Substitutions in a minibinder against an actinomycete helix-turn-helix protein

How can a helical binder cover a patch of nonpolar side chains while also satisfying the charged and polar groups around it? That is the problem posed by this site on a helix-turn-helix domain-containing protein from Actinomycetes. Valine, leucine, isoleucine and proline lie alongside arginine, histidine and glutamate, and burying a polar group without giving it a partner carries a cost.

Target sequence: MKAESRRAALTREELLALPAVIDLQTAARAFGMGRTKAYDLARAGEFPCRVLRINNIYHVPTAELLRVLGVSEDSTDPVDDGPER

Starting binder, 93 residues: SSRELLLRFYDLVARVIEKYGIEYMEEIAEKFKSGKMSKDKFVDIIMKLIKEVNPNISAKDFEKQKKLLKSEDGIYFFFVIVEEIKSRLKALQ

Predicted complex (target, then binder):
């Protein structure tokens, strides 16, 4: 058993259910990247979407995540994310 | 926490838009973006509207929200909120 994704991507349903602001780790899962890479990219200003830094804690507006991923509430297309993406 | 601060800010801005209308908020946002309104005036206007929709806000919470809105990230988040709500309202037409 086990064979499933070790770093499961977020489904479309999960993406649309996210609160208005999420932590960096949750946003990183949506891009199929690990925690270390996400923090390195955020610190370098190279994370795939804009990151809010409040009191040295990184946050991502969900609306911006969905926009960058091309996910909309009116879409019925299946989520095409791989385990690492 | 900073996440709770951001979520509360989102809720307050959404309630301001609900009460006063998306067009009014867009007018304020555009005056600021175009340089016709200073940052200080923009912050004062938005914070006044926030207090009107949450009149029991504590002085401490009010100052936290104001400090957030003065920040570059807070202003960016404000515009994200306005654009998100505008998009949802447009989809309902």
């Amino acid at each position: 058993m086990k064979a499933e994704s070790r770093r499961a991507a977020l489904t479309r349903e999960e993406l649309l259910a996210l609160p208005a602001v999420i932590d960096l780790q949750t946003a990183a899962r949506a891009f199929g990247m690990g925690r270390t890479k996400a923090y390195d990219l955020a610190r370098a200003g190279e994370f795939p979407c804009r990151v809010l830094r409040i009191n040295n804690i990184y946050h991502v507006p969900t609306a911006e995540l969905l926009r960058v991923l091309g996910v909309s509430e009116d879409s019925t297309d299946p989520v095409d994310d791989g385990p690492e993406r | 926490s900073s996440r709770e601060l951001l979520l509360r800010f989102y809720d307050l801005v959404a309630r301001v838009i609900e009460k006063y209308g998306i067009e009014y908020m867009e007018e304020i946002a555009e005056k600021f973006k175009s340089g016709k309104m200073s940052k200080d005036k923009f912050v004062d206007i938005i914070m006044k509207l926030i207090k009107e929709v949450n009149p029991n806000i504590s002085a401490k919470d009010f100052e936290k929200q104001k400090k957030l809105l003065k920040s570059e990230d807070g202003i960016y988040f404000f515009f994200v909120i306005v654009e998100e709500i505008k998009s949802r309202l447009k989809a309902l037409q």

The binder meets the target through its first and fifth helices. Each mutant is made from the current lead, initially the starting binder, and compared with it. All structures and binding effects here are computed, and only experiments could confirm them.

1. L12N replaces the binder's Leu12, a first-helix residue with no lasting contact with the target. The mutant is predicted to engage the target about as strongly as the current lead. Asn12 makes no lasting contact either, which probably explains why a polar side chain is tolerated here. The lead keeps its leucine.

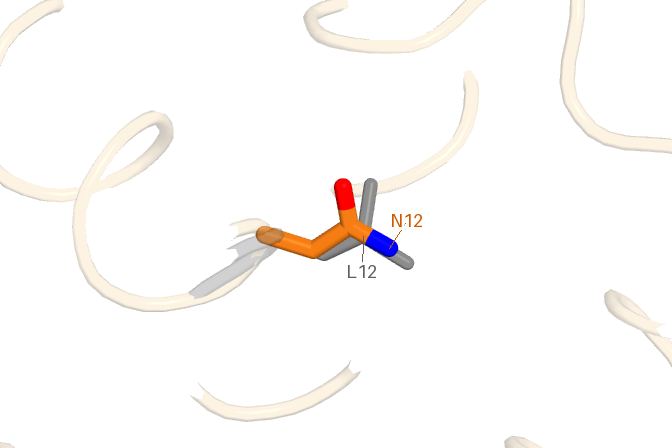
L12N, with the old side chain in gray and the new one in orange; target residues, blue in these close-ups, are too distant to be drawn here. Throughout, dashed lines are the polar contacts of just the one model drawn; the text follows the consensus of the predictions, so the two can differ.

2. Y76E changes Tyr76 in the binder's fifth helix, which lies against the target's Arg50, Leu52 and Glu64 and hydrogen bonds to Glu64. The substitution is predicted to leave a poorer binder. Glu76 forms a salt bridge with Arg50, but the binder's Asp73 loses its own while gaining a contact with the target's Arg53. The mutant seems merely to exchange one ion pair for another, giving up the ring's contacts with Leu52 and Glu64. Tyr76 stays.

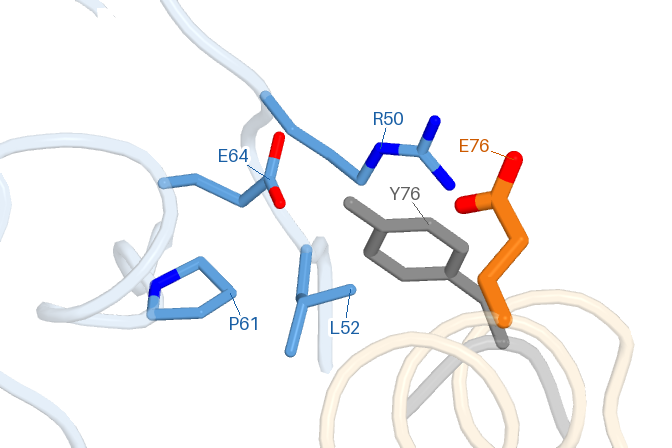
Y76E with target residues Arg50, Leu52, Pro61 and Glu64.

3. F77R alters the neighboring Phe77, whose ring rests on the target's Val21, Leu52 and Pro61. The mutant's modelled grip is looser than the current lead's. The binder adopts a different pose, in which Arg77 has no persistent target contact. Those three nonpolar residues offer nothing to compensate a buried charge, a likely reason for the shift. Phe77 is retained.

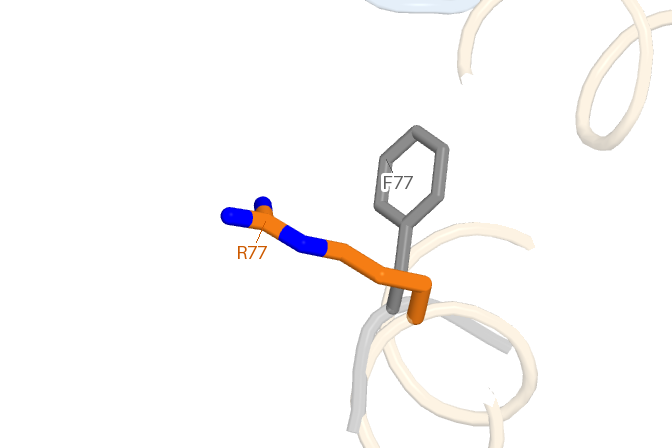
F77R, with the old binder laid onto the new pose and no target residue near enough to draw.

4. L6W enlarges Leu6, which reaches from the binder's first helix to the target's Val21, Leu52, Ile54 and His59. Should the binder carry it, affinity is expected to fall sharply. No reliable bound arrangement emerges, so the tryptophan's contacts are unknown. An indole may simply be too large for a space bordered by four target residues. Leu6 remains.

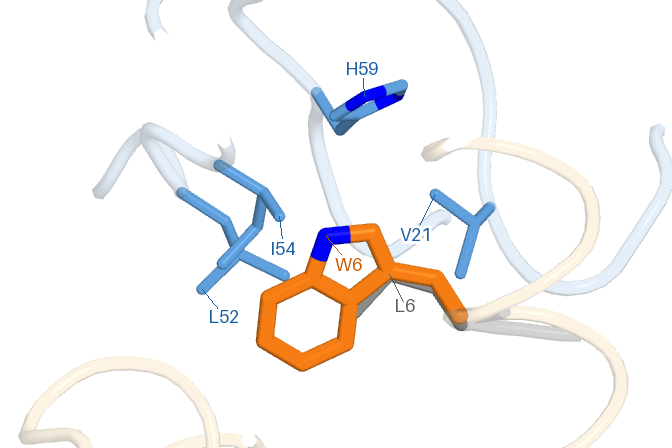
L6W laid onto the earlier design's pose, with target residues Val21, Leu52, Ile54 and His59.

5. D73Y replaces the binder's Asp73, in the fifth helix. This residue forms a salt bridge with the target's Arg50, touches Leu52 and hydrogen bonds to the backbone of Arg53. With tyrosine here, the binder is predicted to underperform the current lead by a wide margin. Its placement on the target becomes uncertain. A bulky, neutral ring presumably cannot reproduce the two polar interactions of a short carboxylate, and the substitution is dropped.

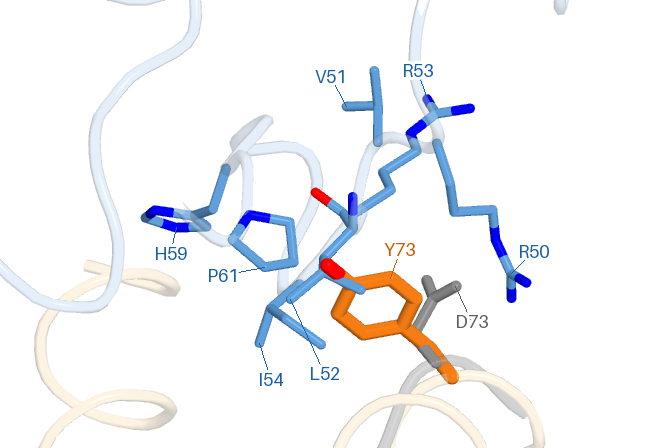
D73Y laid onto the earlier design's pose, with target residues including Arg50, Leu52 and Arg53.

6. L7F puts a ring in place of the binder's Leu7, which touches the target's Ala20 and Val21 from the first helix. The mutant is computed to engage the target less strongly than the current lead. Phe7 still meets Val21 but trades Ala20 for Pro19, suggesting that a flat ring fits this spot less well than branched leucine. The lead is unchanged.

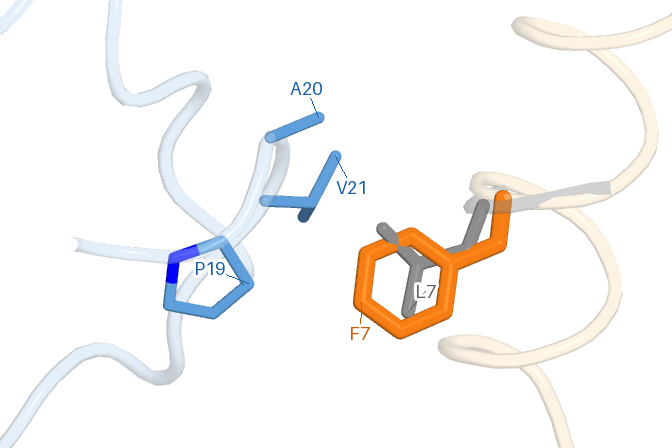
L7F with target residues Pro19, Ala20 and Val21.

7. R3E reverses the charge of the binder's Arg3, a first-helix residue that only grazes the target's Pro19, Val21 and His59. The substitution is predicted to make a better binder. Glu3 merely brushes Val21 and His59, so the contacts do not explain the gain. One possibility is that a long, positive side chain is unfavorable at this edge of the site. The R3E mutant becomes the current lead.

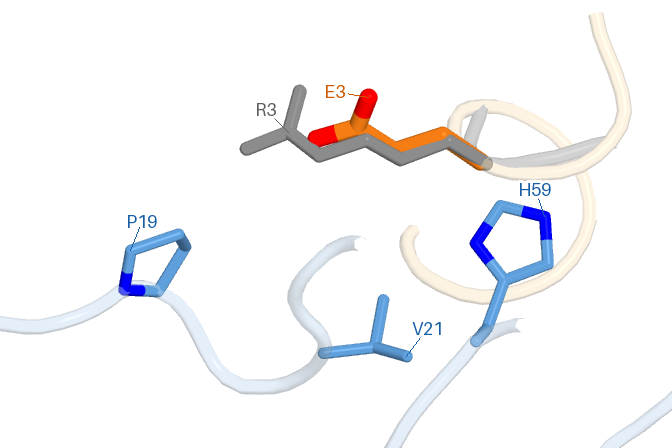
R3E with target residues Pro19, Val21 and His59.

8. Y76L swaps the binder's Tyr76, with its contacts to the target's Arg50, Leu52 and Glu64, for a smaller aliphatic residue. The predicted grip is looser than before. Leu76 keeps Arg50 and Leu52 but no longer reaches Glu64. Elsewhere, the binder's Asp73 loses its salt bridge and touches the target's Arg53, while the binder's Val80 picks up the target's Pro61. Nonpolar character alone appears insufficient where a broad ring spanned the surface, and Tyr76 is kept.

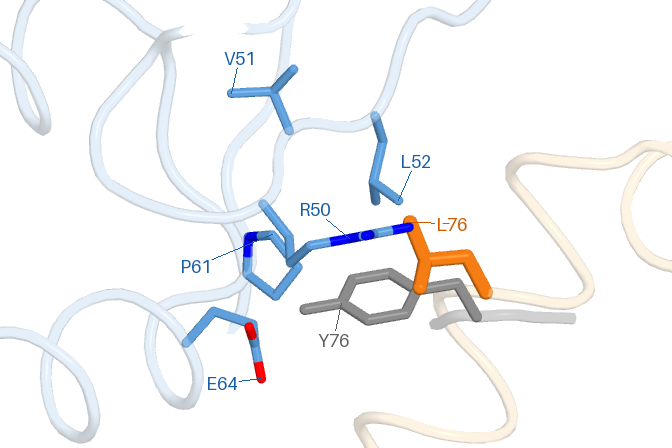
Y76L with target residues including Arg50, Leu52 and Glu64.

9. S2V changes Ser2, near the start of the binder's first helix, which touches the target's Ile54 and His59 and hydrogen bonds to the histidine. With this substitution, affinity is expected to fall. Val2 adds a contact with the target's Ile57 but cannot make the side-chain hydrogen bond. The binder's Leu6 loses Ile54 and its Tyr76 loses close packing with Glu64, although Asp73 and Val80 gain contacts with the target's Arg53 and Pro61. The branched side chain may nudge the binder out of its best fit. Ser2 stays.

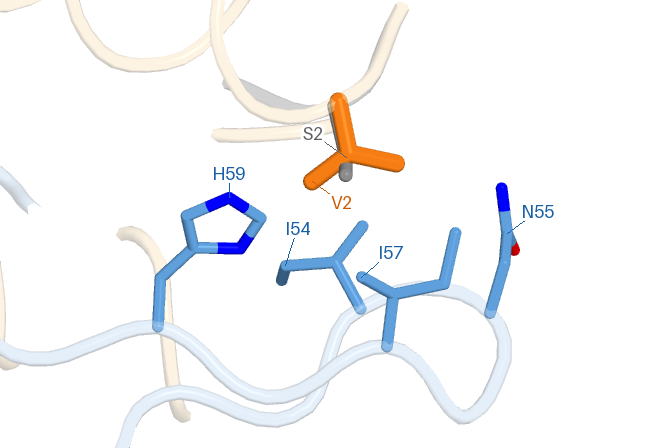
S2V with target residues Ile54, Asn55, Ile57 and His59.

10. L6F places a phenyl ring where the binder's Leu6 sits among the target's Val21, Leu52, Ile54 and His59. As long as it is included, the binder is predicted to trail the current lead badly. As with tryptophan, the complex cannot be modelled with confidence. Both aromatics are hydrophobic, so size and shape are the likelier obstacles. The lead keeps Leu6.

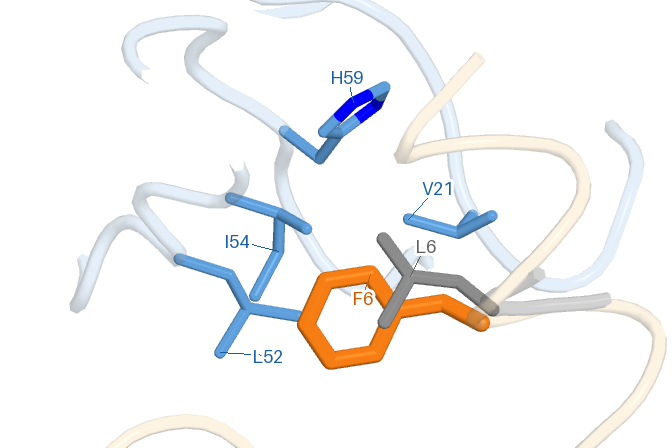
L6F laid onto the earlier design's pose, with target residues Val21, Leu52, Ile54 and His59.

11. Y10L replaces Tyr10 in the binder's first helix, whose only target partner is Ala20. The mutant is predicted to engage the target far less strongly than the current lead, and no dependable pose is found. The loss of so modest a contact does not readily explain this. The ring might also help hold the binder's own helices in position. Tyr10 is retained.

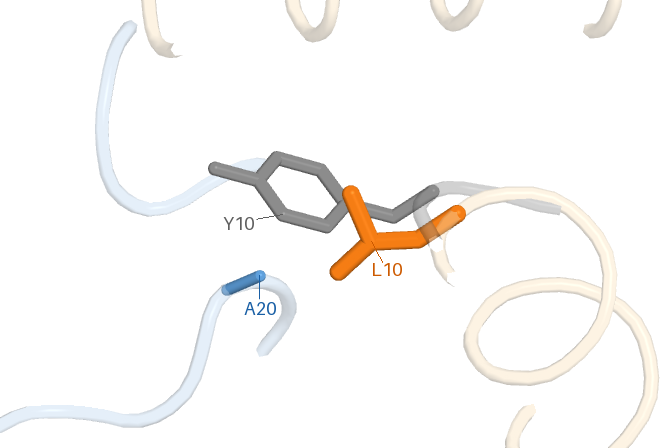
Y10L with target residue Ala20.

12. E72W alters the binder's Glu72, a fifth-helix residue that only skims the target's Arg50. Against the current lead, it is predicted to leave a much poorer binder. Trp72 finds no stable partner on the target, and the contacts say little about why the effect is so large. Losing a negative charge near Arg50 and exposing a large nonpolar ring could both contribute. Glu72 remains.

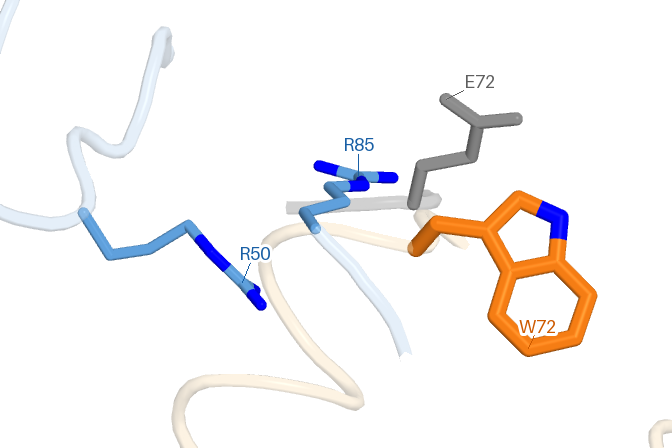
E72W with target residues Arg50 and Arg85.

13. L7F is now made in the lead that carries Glu3, again replacing the leucine that touches the target's Ala20 and Val21. The modelled grip is much looser than the current lead's. Phe7 once more contacts Pro19 and Val21 and leaves Ala20. The same shift in both backgrounds supports the idea of a shape mismatch, though it does not explain the steeper drop here. Leu7 stays.

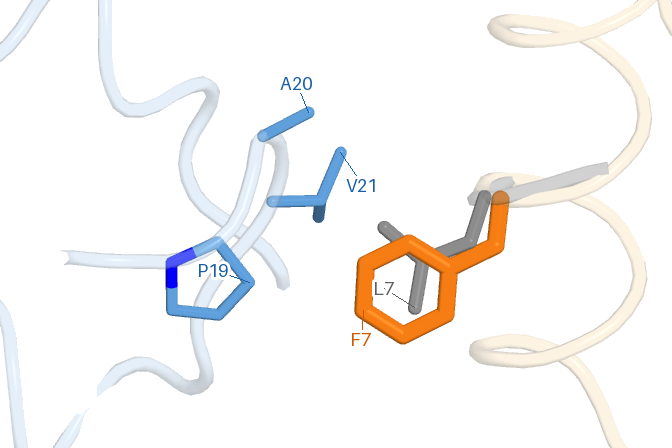
L7F in the Glu3 background, with target residues Pro19, Ala20 and Val21.

14. D73A removes the carboxylate of the binder's Asp73, which pairs with the target's Arg50 and the backbone of Arg53 while lying against Leu52. Should the binder carry it, affinity is predicted to drop steeply. Ala73 touches Leu52 and Ile54 but makes neither polar interaction, and a salt bridge between the binder's Arg88 and the target's Glu73 also disappears. Since small alanine and large tyrosine both fare poorly, the missing carboxylate is the probable common cause. Asp73 is kept.

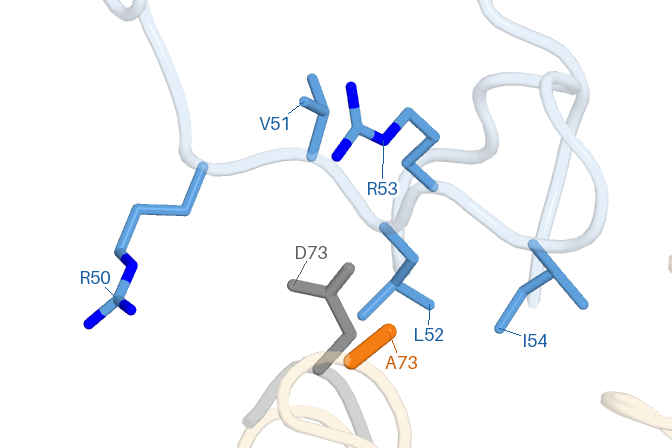
D73A with target residues including Arg50, Leu52, Arg53 and Ile54.

15. Y76W installs an indole in place of the binder's Tyr76, which spans the target's Arg50, Leu52 and Glu64 and hydrogen bonds to the last. With tryptophan included, the binder is expected to outbind the current lead. Trp76 touches all three residues and adds Pro61, although the hydrogen bond is gone. The binder's Glu3 also settles against the target's His59, while its Val80 loses Glu64. Wider coverage by the ring seems to outweigh the lost bond, consistent with the poorer results for the smaller glutamate and leucine. This mutant, carrying R3E and Y76W, becomes the current lead.

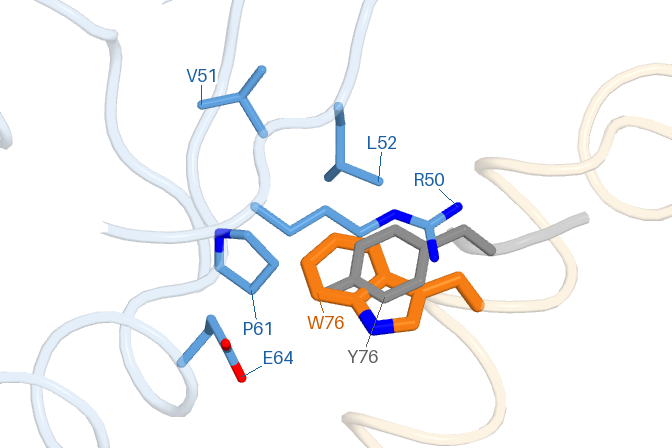
Y76W with target residues including Arg50, Leu52, Pro61 and Glu64.

16. S2Q gives the binder a longer polar side chain in place of Ser2, which touches the target's Ile54 and hydrogen bonds to His59. The mutant is computed to engage the target much less strongly than the current lead. Gln2 contacts Ile54, Ile57 and His59 without forming the hydrogen bond, and the binder's Leu6 again loses Ile54. Polarity alone is apparently not enough, perhaps because only a short side chain lets the helix sit close. Ser2 remains.

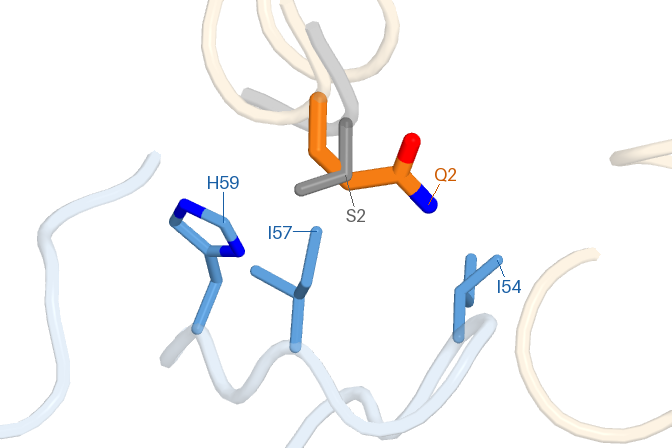
S2Q with target residues Ile54, Ile57 and His59.

17. S2K puts a long, positive side chain at the same position, where the binder's serine meets the target's Ile54 and His59. It is predicted to leave a far poorer binder than the current lead. No trustworthy pose results, so Lys2 cannot be assigned contacts. Together with valine and glutamine, it suggests that this position has little tolerance for anything larger than serine. The substitution is discarded.

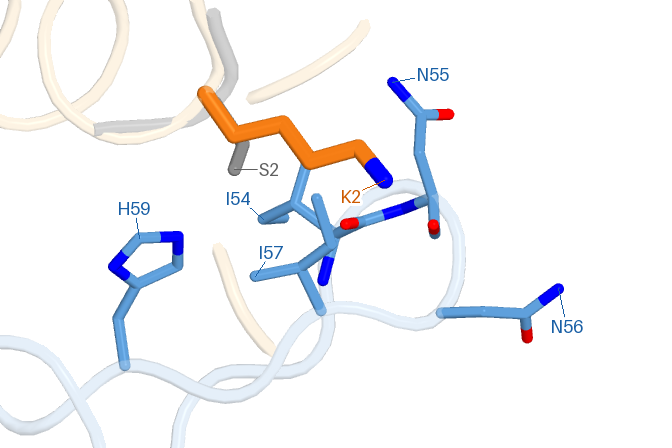
S2K laid onto the earlier design's pose, with target residues including Ile54, Ile57 and His59.

18. E3H replaces the binder's Glu3, which now rests against the target's His59. The predicted grip is not appreciably tighter or looser than before. His3 makes only glancing contact with the target's Val21, Ile22 and His59. This suggests that the earlier gain owes more to removing arginine than to adding a negative charge, although the backgrounds differ. The lead keeps Glu3.

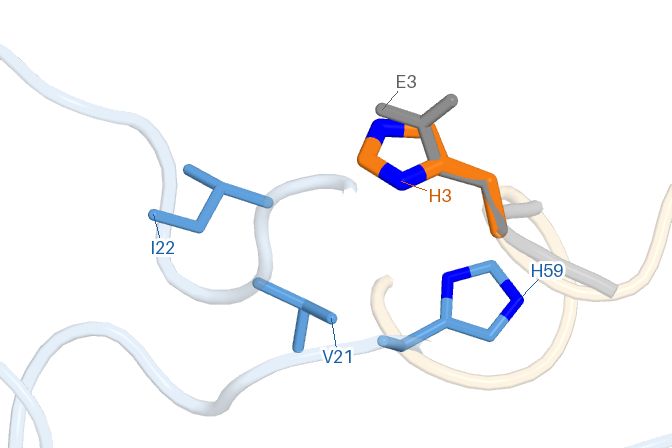
E3H with target residues Val21, Ile22 and His59.

19. Y10V shortens the binder's Tyr10, which lies against the target's Ala20. With valine here, affinity is expected to fall a long way. Val10 still touches Ala20, so the contacts alone do not account for the loss. As leucine also fares poorly, the tyrosine may supply bulk or internal support that neither aliphatic residue can. Tyr10 stays.

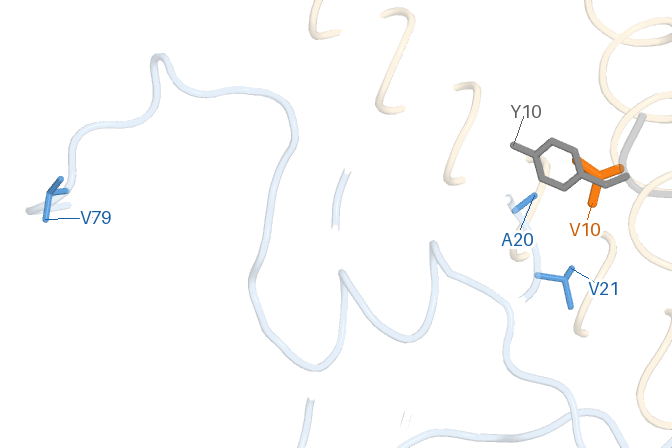
Y10V with target residues Ala20, Val21 and Val79.

The best design overall is the mutant from step 15, carrying R3E and Y76W. It is predicted to bind far better than the starting binder, and its interface is modelled with confidence.

Final binder: SSEELLLRFYDLVARVIEKYGIEYMEEIAEKFKSGKMSKDKFVDIIMKLIKEVNPNISAKDFEKQKKLLKSEDGIWFFFVIVEEIKSRLKALQ

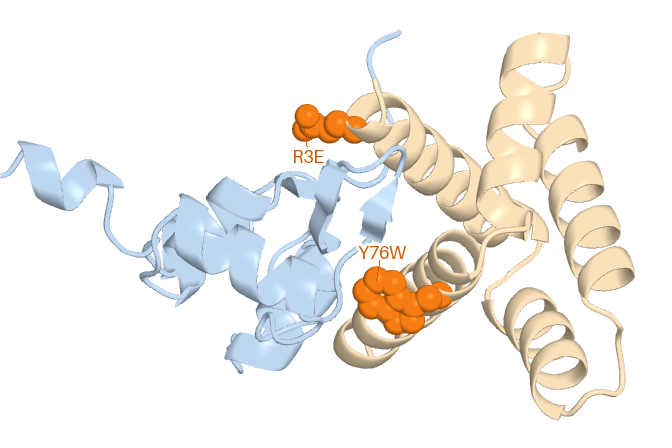
The final complex, with the target in pale blue, the binder in pale orange and the side chains that differ from the start as orange spheres.

Against this target, the predictions favor a closely fitted nonpolar center. The binder's Leu6 and Phe77 share the target's Val21 and Leu52, while Leu7 and Tyr10 cover Ala20. The models prefer leucine to aromatic rings at positions 6 and 7, tyrosine to leucine or valine at 10, and phenylalanine to arginine at 77. Added bulk pays only at position 76, where tryptophan spans the target's Arg50, Leu52, Pro61 and Glu64 and smaller side chains fall short.

Around that center, the predictions favor short, well-placed polar groups: the binder's Ser2 for the target's His59, and its Asp73 for Arg50 and the Arg53 backbone. At the rim, they favor glutamate or histidine over arginine at binder position 3, and glutamate over tryptophan at 72. The binder's Glu84 and Arg88 touch the target's Ala63 and Glu73, but neither is varied, so their requirements are unknown. The changes to avoid, by these computations, are those that crowd the first helix, remove the ring at 10, put a charge at 77 or give up the polar anchors at 2 and 73.